Q: Which surface of the target does this antibody Fv cover?

The target is an actinomycete thioredoxin: MAPKPVDALTETAFPDRVLAAETPVLIQFWAPWCAPCRMMTPIVEQIAEEQKGHLDVVKVNVDDEPALAIQHGVSSIPAFIVYADGERKEQWVGASPKPVLERTLAAYLR

The starting Fv is: VH: QVQLQESGPGLVKPSQTLSLTCSFSGFSFSTDQVFVGWIRQPSGKGLEWLAYIFYFGITDYNPSLKSRLTISKDTSKNQVSLKITSVTAADTAVYFCARLDTYNFDYWGQGTLVTVSS VL: DIQMTQSTSSLSASVGDRVTITCRASQRISRGLAWYQQKPGKAVKLLIYYASRLQSGVPSRFSGSGSGTDYTLTISSLQQEDFATYFCQQDYELPYTFGQGTKLEIK

A: It covers the stretch from Pro32 to Met39, along with Asp63 and the loop from Ala95 to Pro97. Numbering is sequential along each chain; antibody residues carry VH or VL, and all others are the target's. Every structure and outcome here comes from computation, with no affinity measured.

Q: What does VL Tyr92Leu do?

A: It is predicted to weaken binding. Leucine rests against Pro32 just as tyrosine does, so the contacts don't explain the loss. The start remains the baseline, which changes only when a mutant improves on it.

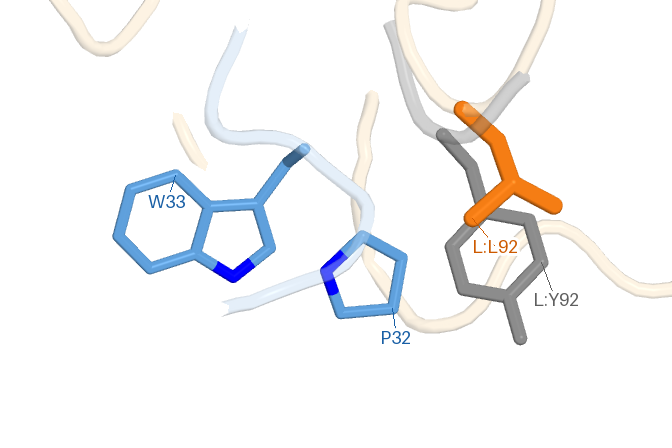
VL Tyr92Leu, with the old side chain gray, the new one orange, and target Pro32 and Trp33 blue. Throughout, dashed lines are the polar contacts of just the one model drawn; the description keeps to bonds found in a majority of the models.

Q: And VH Ile58Tyr/VL Leu33Phe?

A: This pair is predicted to strengthen binding and becomes the baseline. VH 58 touches Met39 before and after, while VL 33 has no lasting target contact either way. VH Phe56 replaces VH Tyr52 against Met39, and VH Tyr55 loses its hydrogen bond to Ala95. Neither edit can be credited alone.

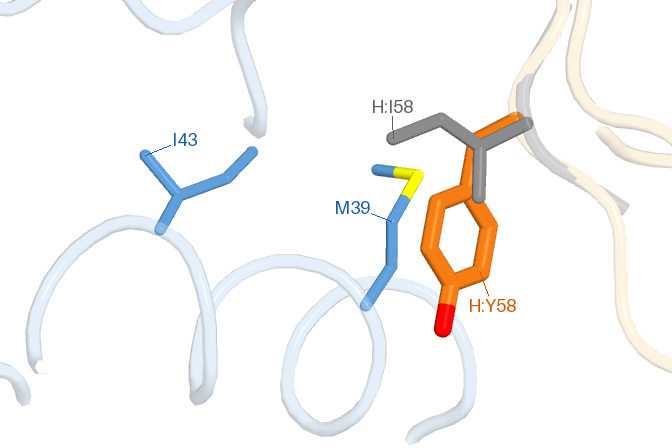
VH Ile58Tyr beside target Met39 and Ile43.

Q: How does VL Gly32Tyr fare?

A: Predicted binding weakens greatly. The glycine only grazes Trp33, and with tyrosine the antibody cannot be placed reliably. There is probably no room for a ring here.

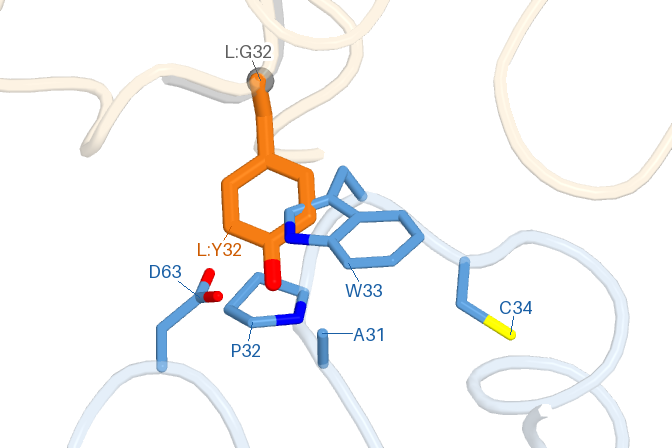
VL Gly32Tyr overlaid on the baseline pose, near target Pro32, Trp33 and Asp63.

Q: What about VL Asp91Ser?

A: It is predicted to strengthen binding and joins the baseline. The hydrogen bond to Arg38 uses this position's backbone and survives, while VL Ser30 gains one to Asp63. Removing a charge may ease burial near Trp33.

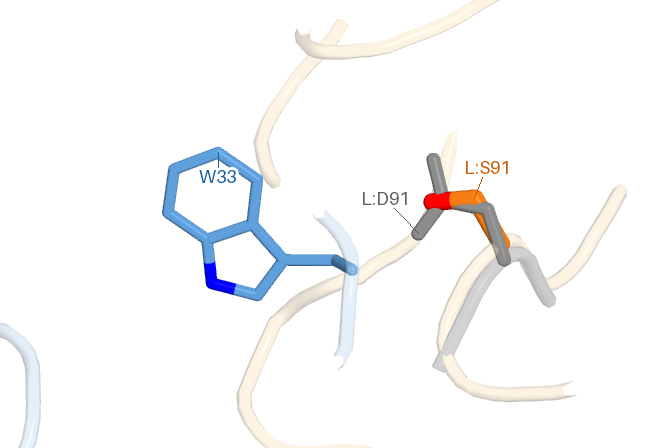
VL Asp91Ser beside target Trp33.

Q: What comes of VH Phe35Leu/VL Ser91Arg?

A: The mutant is predicted to weaken binding sharply. In the baseline, the ring covers Ala35 and Pro36 and the serine's backbone bonds to Arg38; afterward, no dependable complex emerges. The new arginine might crowd the site or repel Arg38, but its effect isn't isolated.

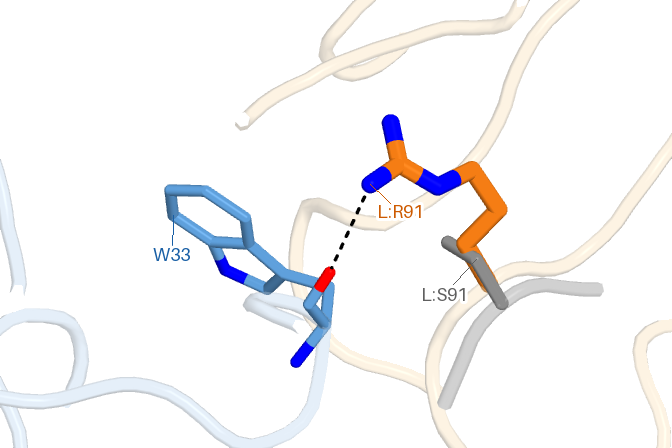
VL Ser91Arg beside target Trp33.

Q: And VL Tyr92Val?

A: Predicted binding is about unchanged, so tyrosine stays. The position trades Pro32 for Trp33, and VH Thr102 also reaches Trp33, perhaps offsetting a lost bond between VL Ser30 and Asp63.

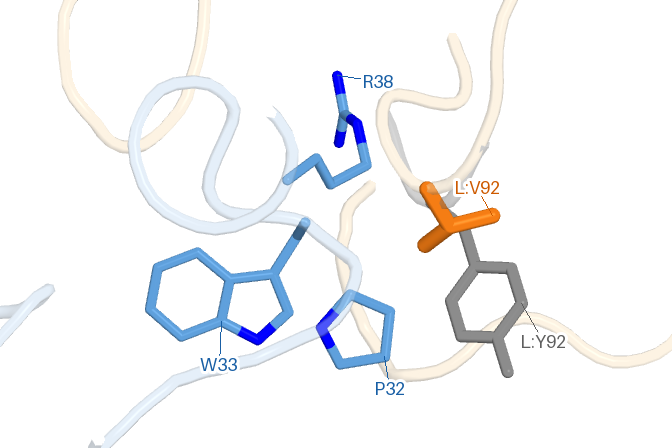
VL Tyr92Val with target Pro32, Trp33 and Arg38.

Q: What does VH Phe54Trp/VL Tyr92Thr do?

A: It is predicted to weaken binding greatly. Tryptophan keeps Met39 and Ala95 but leaves Pro36 for Ser96 and Pro97, while VH Phe56 loses Met39 and Ser96. Threonine merely brushes Pro32. The larger ring may displace its neighbor, though either edit could be responsible.

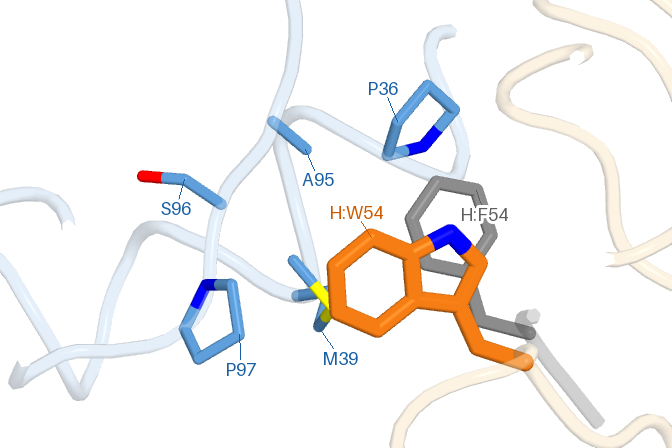
VH Phe54Trp with target Pro36, Met39 and Ala95 to Pro97.

Q: How about VH Gln33Phe?

A: Binding is predicted to weaken. Glutamine lies against Gly94 and hydrogen-bonds to the Ala95 backbone. Phenylalanine has no polar group for that bond and hardly reaches Ala95.

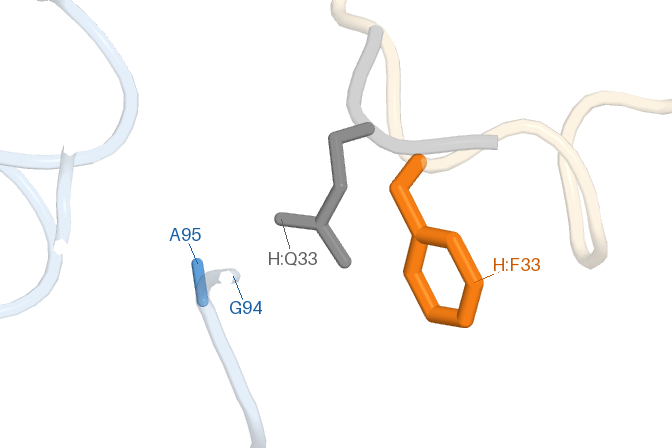
VH Gln33Phe beside target Gly94 and Ala95.

Q: And VH Phe56Met?

A: Predicted binding holds roughly level, and the baseline stands. Methionine keeps the ring's contacts with Met39, Ser96 and Pro97 and adds Ala95, suggesting that a flexible nonpolar chain serves equally well.

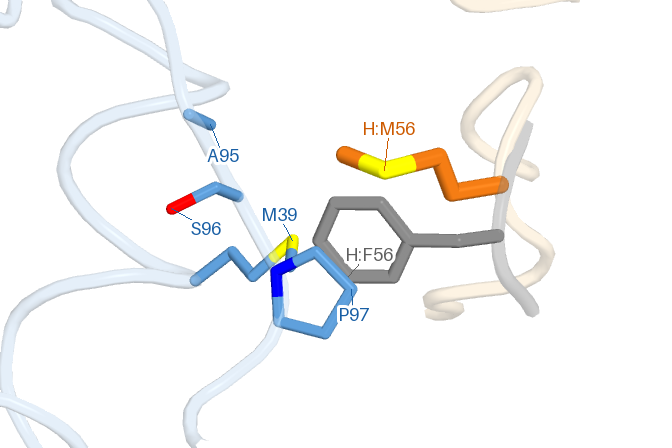
VH Phe56Met with target Met39 and Ala95 to Pro97.

Q: What happens with VH Thr102Asp?

A: A large weakening of binding is predicted. Threonine sits against Cys34, whereas aspartate only skims that area, and VH Gln33 loses its hold on Gly94 and Ala95. A charge is probably costly against this largely nonpolar patch.

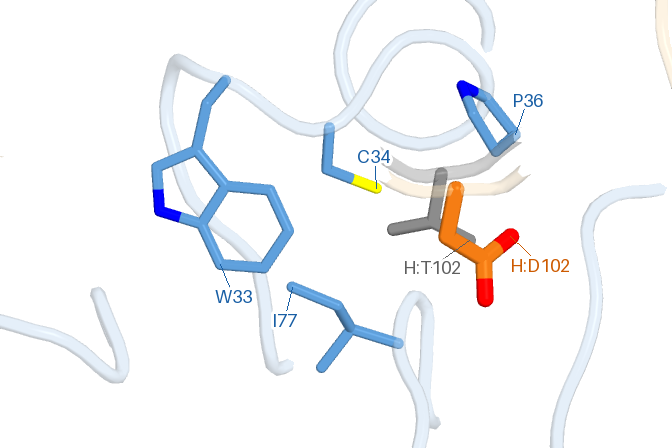
VH Thr102Asp among target Trp33, Cys34, Pro36 and Ile77.

Q: And with VH Phe35Ile?

A: That edit is predicted to weaken binding. The ring rests on Ala35 and Pro36 at the start of a helix, which the shorter, branched isoleucine scarcely reaches. VH Gln33 and VH Phe54 also lose their contacts with Ala95.

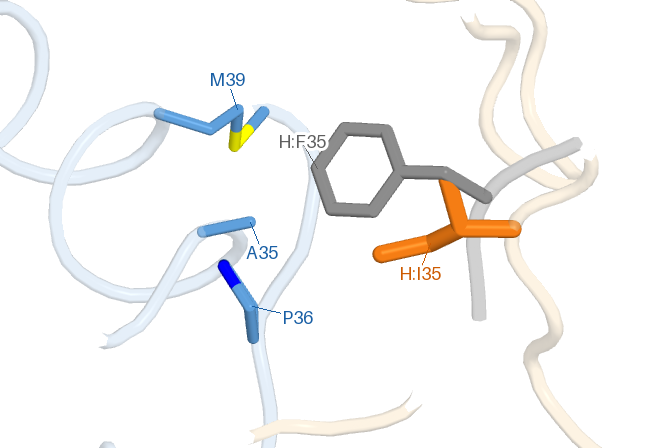
VH Phe35Ile with target Ala35, Pro36 and Met39.

Q: What about VL Gly32Tyr/VL Ser91Tyr?

A: Together they are predicted to weaken binding severely. The baseline's light touch on Trp33 and backbone bond to Arg38 give way to a model too uncertain to read. VL Gly32Tyr does similar damage alone, so this says little about VL Tyr91.

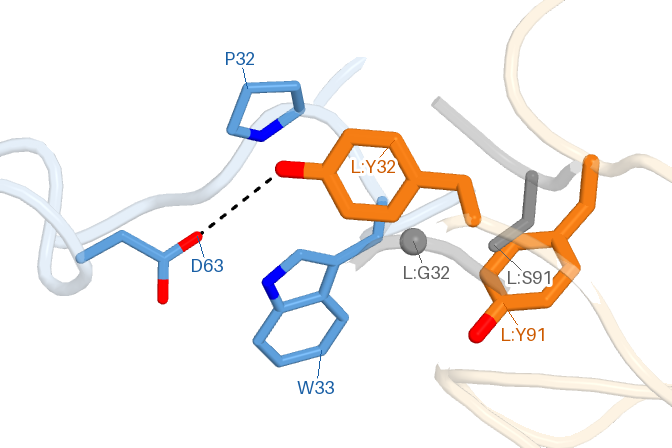
VL Gly32Tyr/VL Ser91Tyr with target Pro32, Trp33 and Asp63.

Q: How does VH Phe56Tyr compare?

A: It is predicted to weaken binding. The ring still meets Met39, Ser96 and Pro97, and even adds a hydrogen bond to the Ser96 backbone, so the contacts don't account for the result. Stripping water from the hydroxyl may cost more than the bond repays.

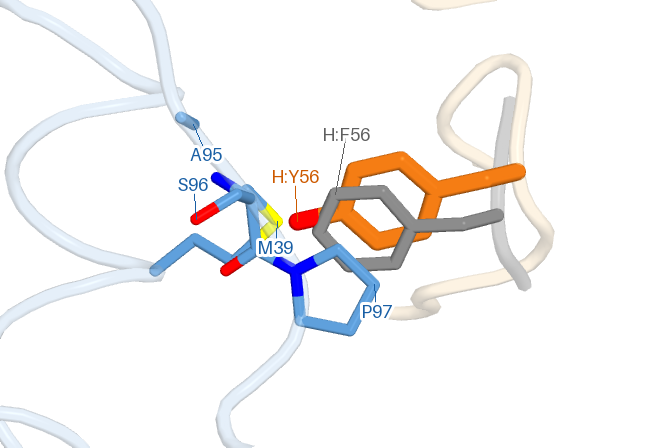
VH Phe56Tyr with target Met39 and Ala95 to Pro97.

Q: And VH Tyr58Ile/VL Tyr96Trp?

A: Predicted binding is far weaker. VH 58 keeps touching Met39. VL Tyr96, however, both leans on Arg38 and hydrogen-bonds to it, whereas tryptophan moves to Ala35, and VL Ser91 loses its Arg38 bond too. Releasing that arginine is a plausible cause, although the VH edit may contribute.

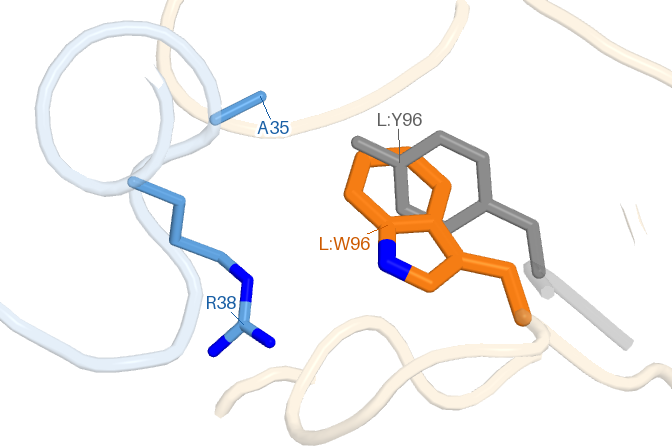
VL Tyr96Trp beside target Ala35 and Arg38.

Q: What does VH Phe35Leu/VL Tyr96Phe give?

A: This mutant is predicted to weaken binding. Leucine retains Ala35 and Pro36 and adds Met39, but VL Phe96, lacking the hydroxyl, loses the bond to Arg38 and most of the contact. That points toward the hydroxyl without isolating it.

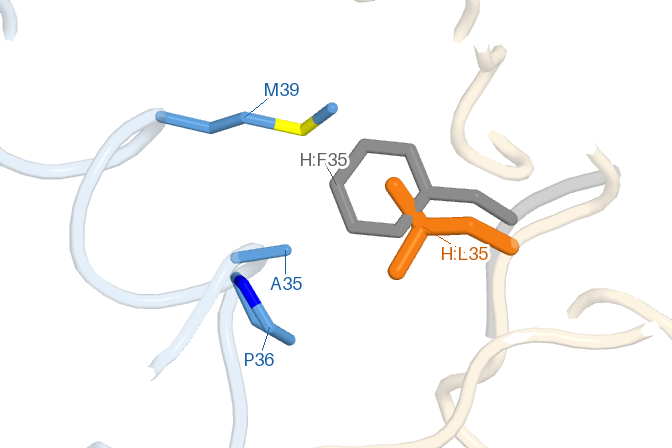
VH Phe35Leu with target Ala35, Pro36 and Met39.

Q: How about VH Tyr58Ser?

A: Binding is predicted to strengthen, making this the baseline. Serine gives up most of tyrosine's contact with Met39, but VH Tyr52 returns there, VH Phe56 shifts from Met39 to Ala95, and VH Tyr55 regains its bond to the Ala95 backbone. A small residue may let its neighbors settle better.

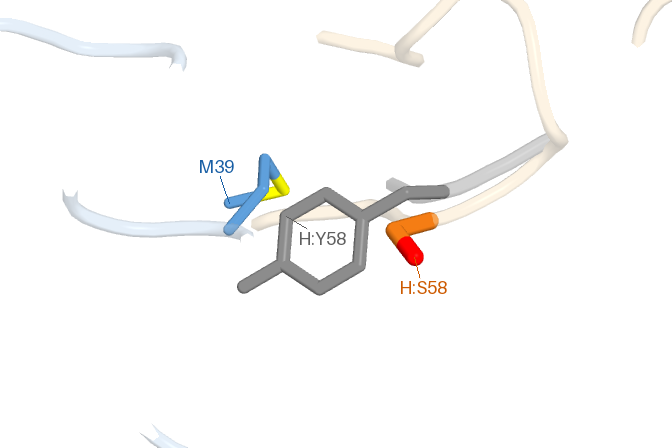
VH Tyr58Ser beside target Met39.

Q: And VH Tyr103Phe?

A: Little changes in predicted binding, and tyrosine is kept. Either ring lies against Trp33, so the hydroxyl seems dispensable.

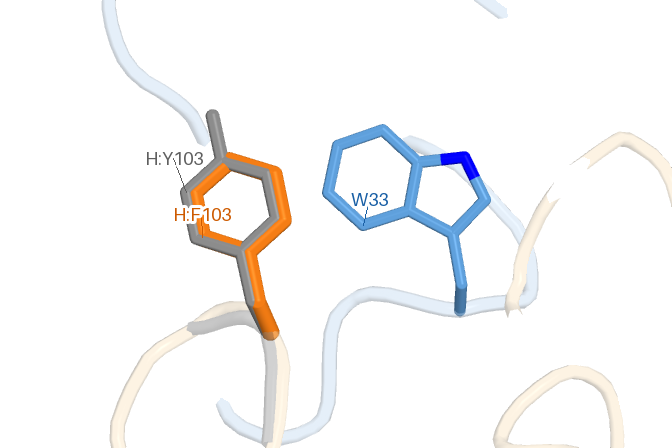
VH Tyr103Phe beside target Trp33.

Q: What about VH Tyr103Arg?

A: It is predicted to weaken binding. Arginine fails to maintain tyrosine's contact with Trp33, which suggests the indole prefers an aromatic partner here.

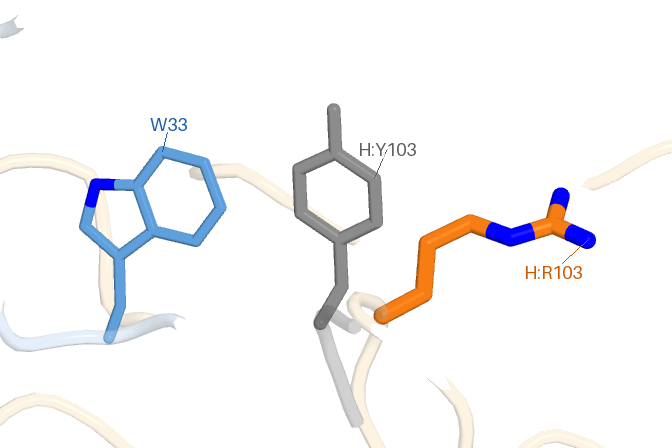
VH Tyr103Arg beside target Trp33.

Q: Which design comes out best overall?

A: The one differing from the start by VH Ile58Ser/VL Leu33Phe/VL Asp91Ser, which together are predicted to strengthen binding greatly. The contribution of VL Leu33Phe by itself is unknown.

Its sequence is: VH: QVQLQESGPGLVKPSQTLSLTCSFSGFSFSTDQVFVGWIRQPSGKGLEWLAYIFYFGSTDYNPSLKSRLTISKDTSKNQVSLKITSVTAADTAVYFCARLDTYNFDYWGQGTLVTVSS VL: DIQMTQSTSSLSASVGDRVTITCRASQRISRGFAWYQQKPGKAVKLLIYYASRLQSGVPSRFSGSGSGTDYTLTISSLQQEDFATYFCQQSYELPYTFGQGTKLEIK

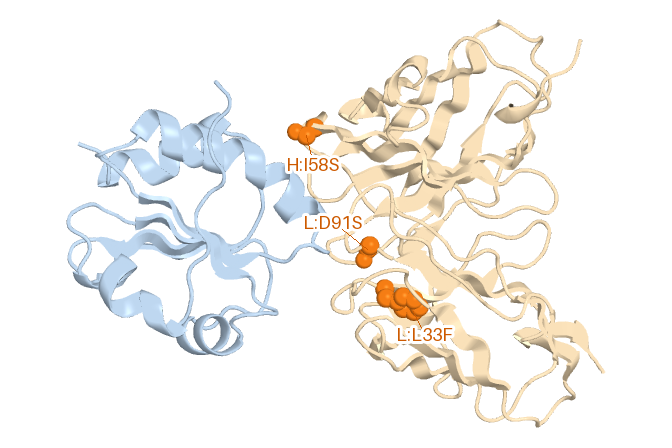
The final complex, with the target pale blue, the binder pale orange, and side chains that differ from the start as orange spheres.

Q: What does this target want from a binder?

A: The predictions favor nonpolar cover from Trp33 to Met39: an aromatic ring at VH 103 for Trp33, uncharged VH Thr102 against Cys34, VH Phe35 over Ala35 and Pro36, and VH Tyr52 and VH Phe54 at Met39. Phenylalanine or methionine at VH 56 suits the loop around Pro97.

They also favor polar partners around that patch. VH Gln33 and VH Tyr55 bond to the Ala95 backbone, while VL Tyr96 and the VL Ser91 backbone hold Arg38. In the final model, Asp63 takes hydrogen bonds from VL Ser30 and VL Tyr50 and forms a salt bridge with VL Arg31.

Small residues do best in places: glycine at VL 32, and serine at VL 91 and VH 58. The predictions argue against a ring at VL 32 or VH 33, isoleucine at VH 35, tyrosine at VH 56, charged side chains beside Trp33 and Cys34, and edits that loosen the hold on Arg38.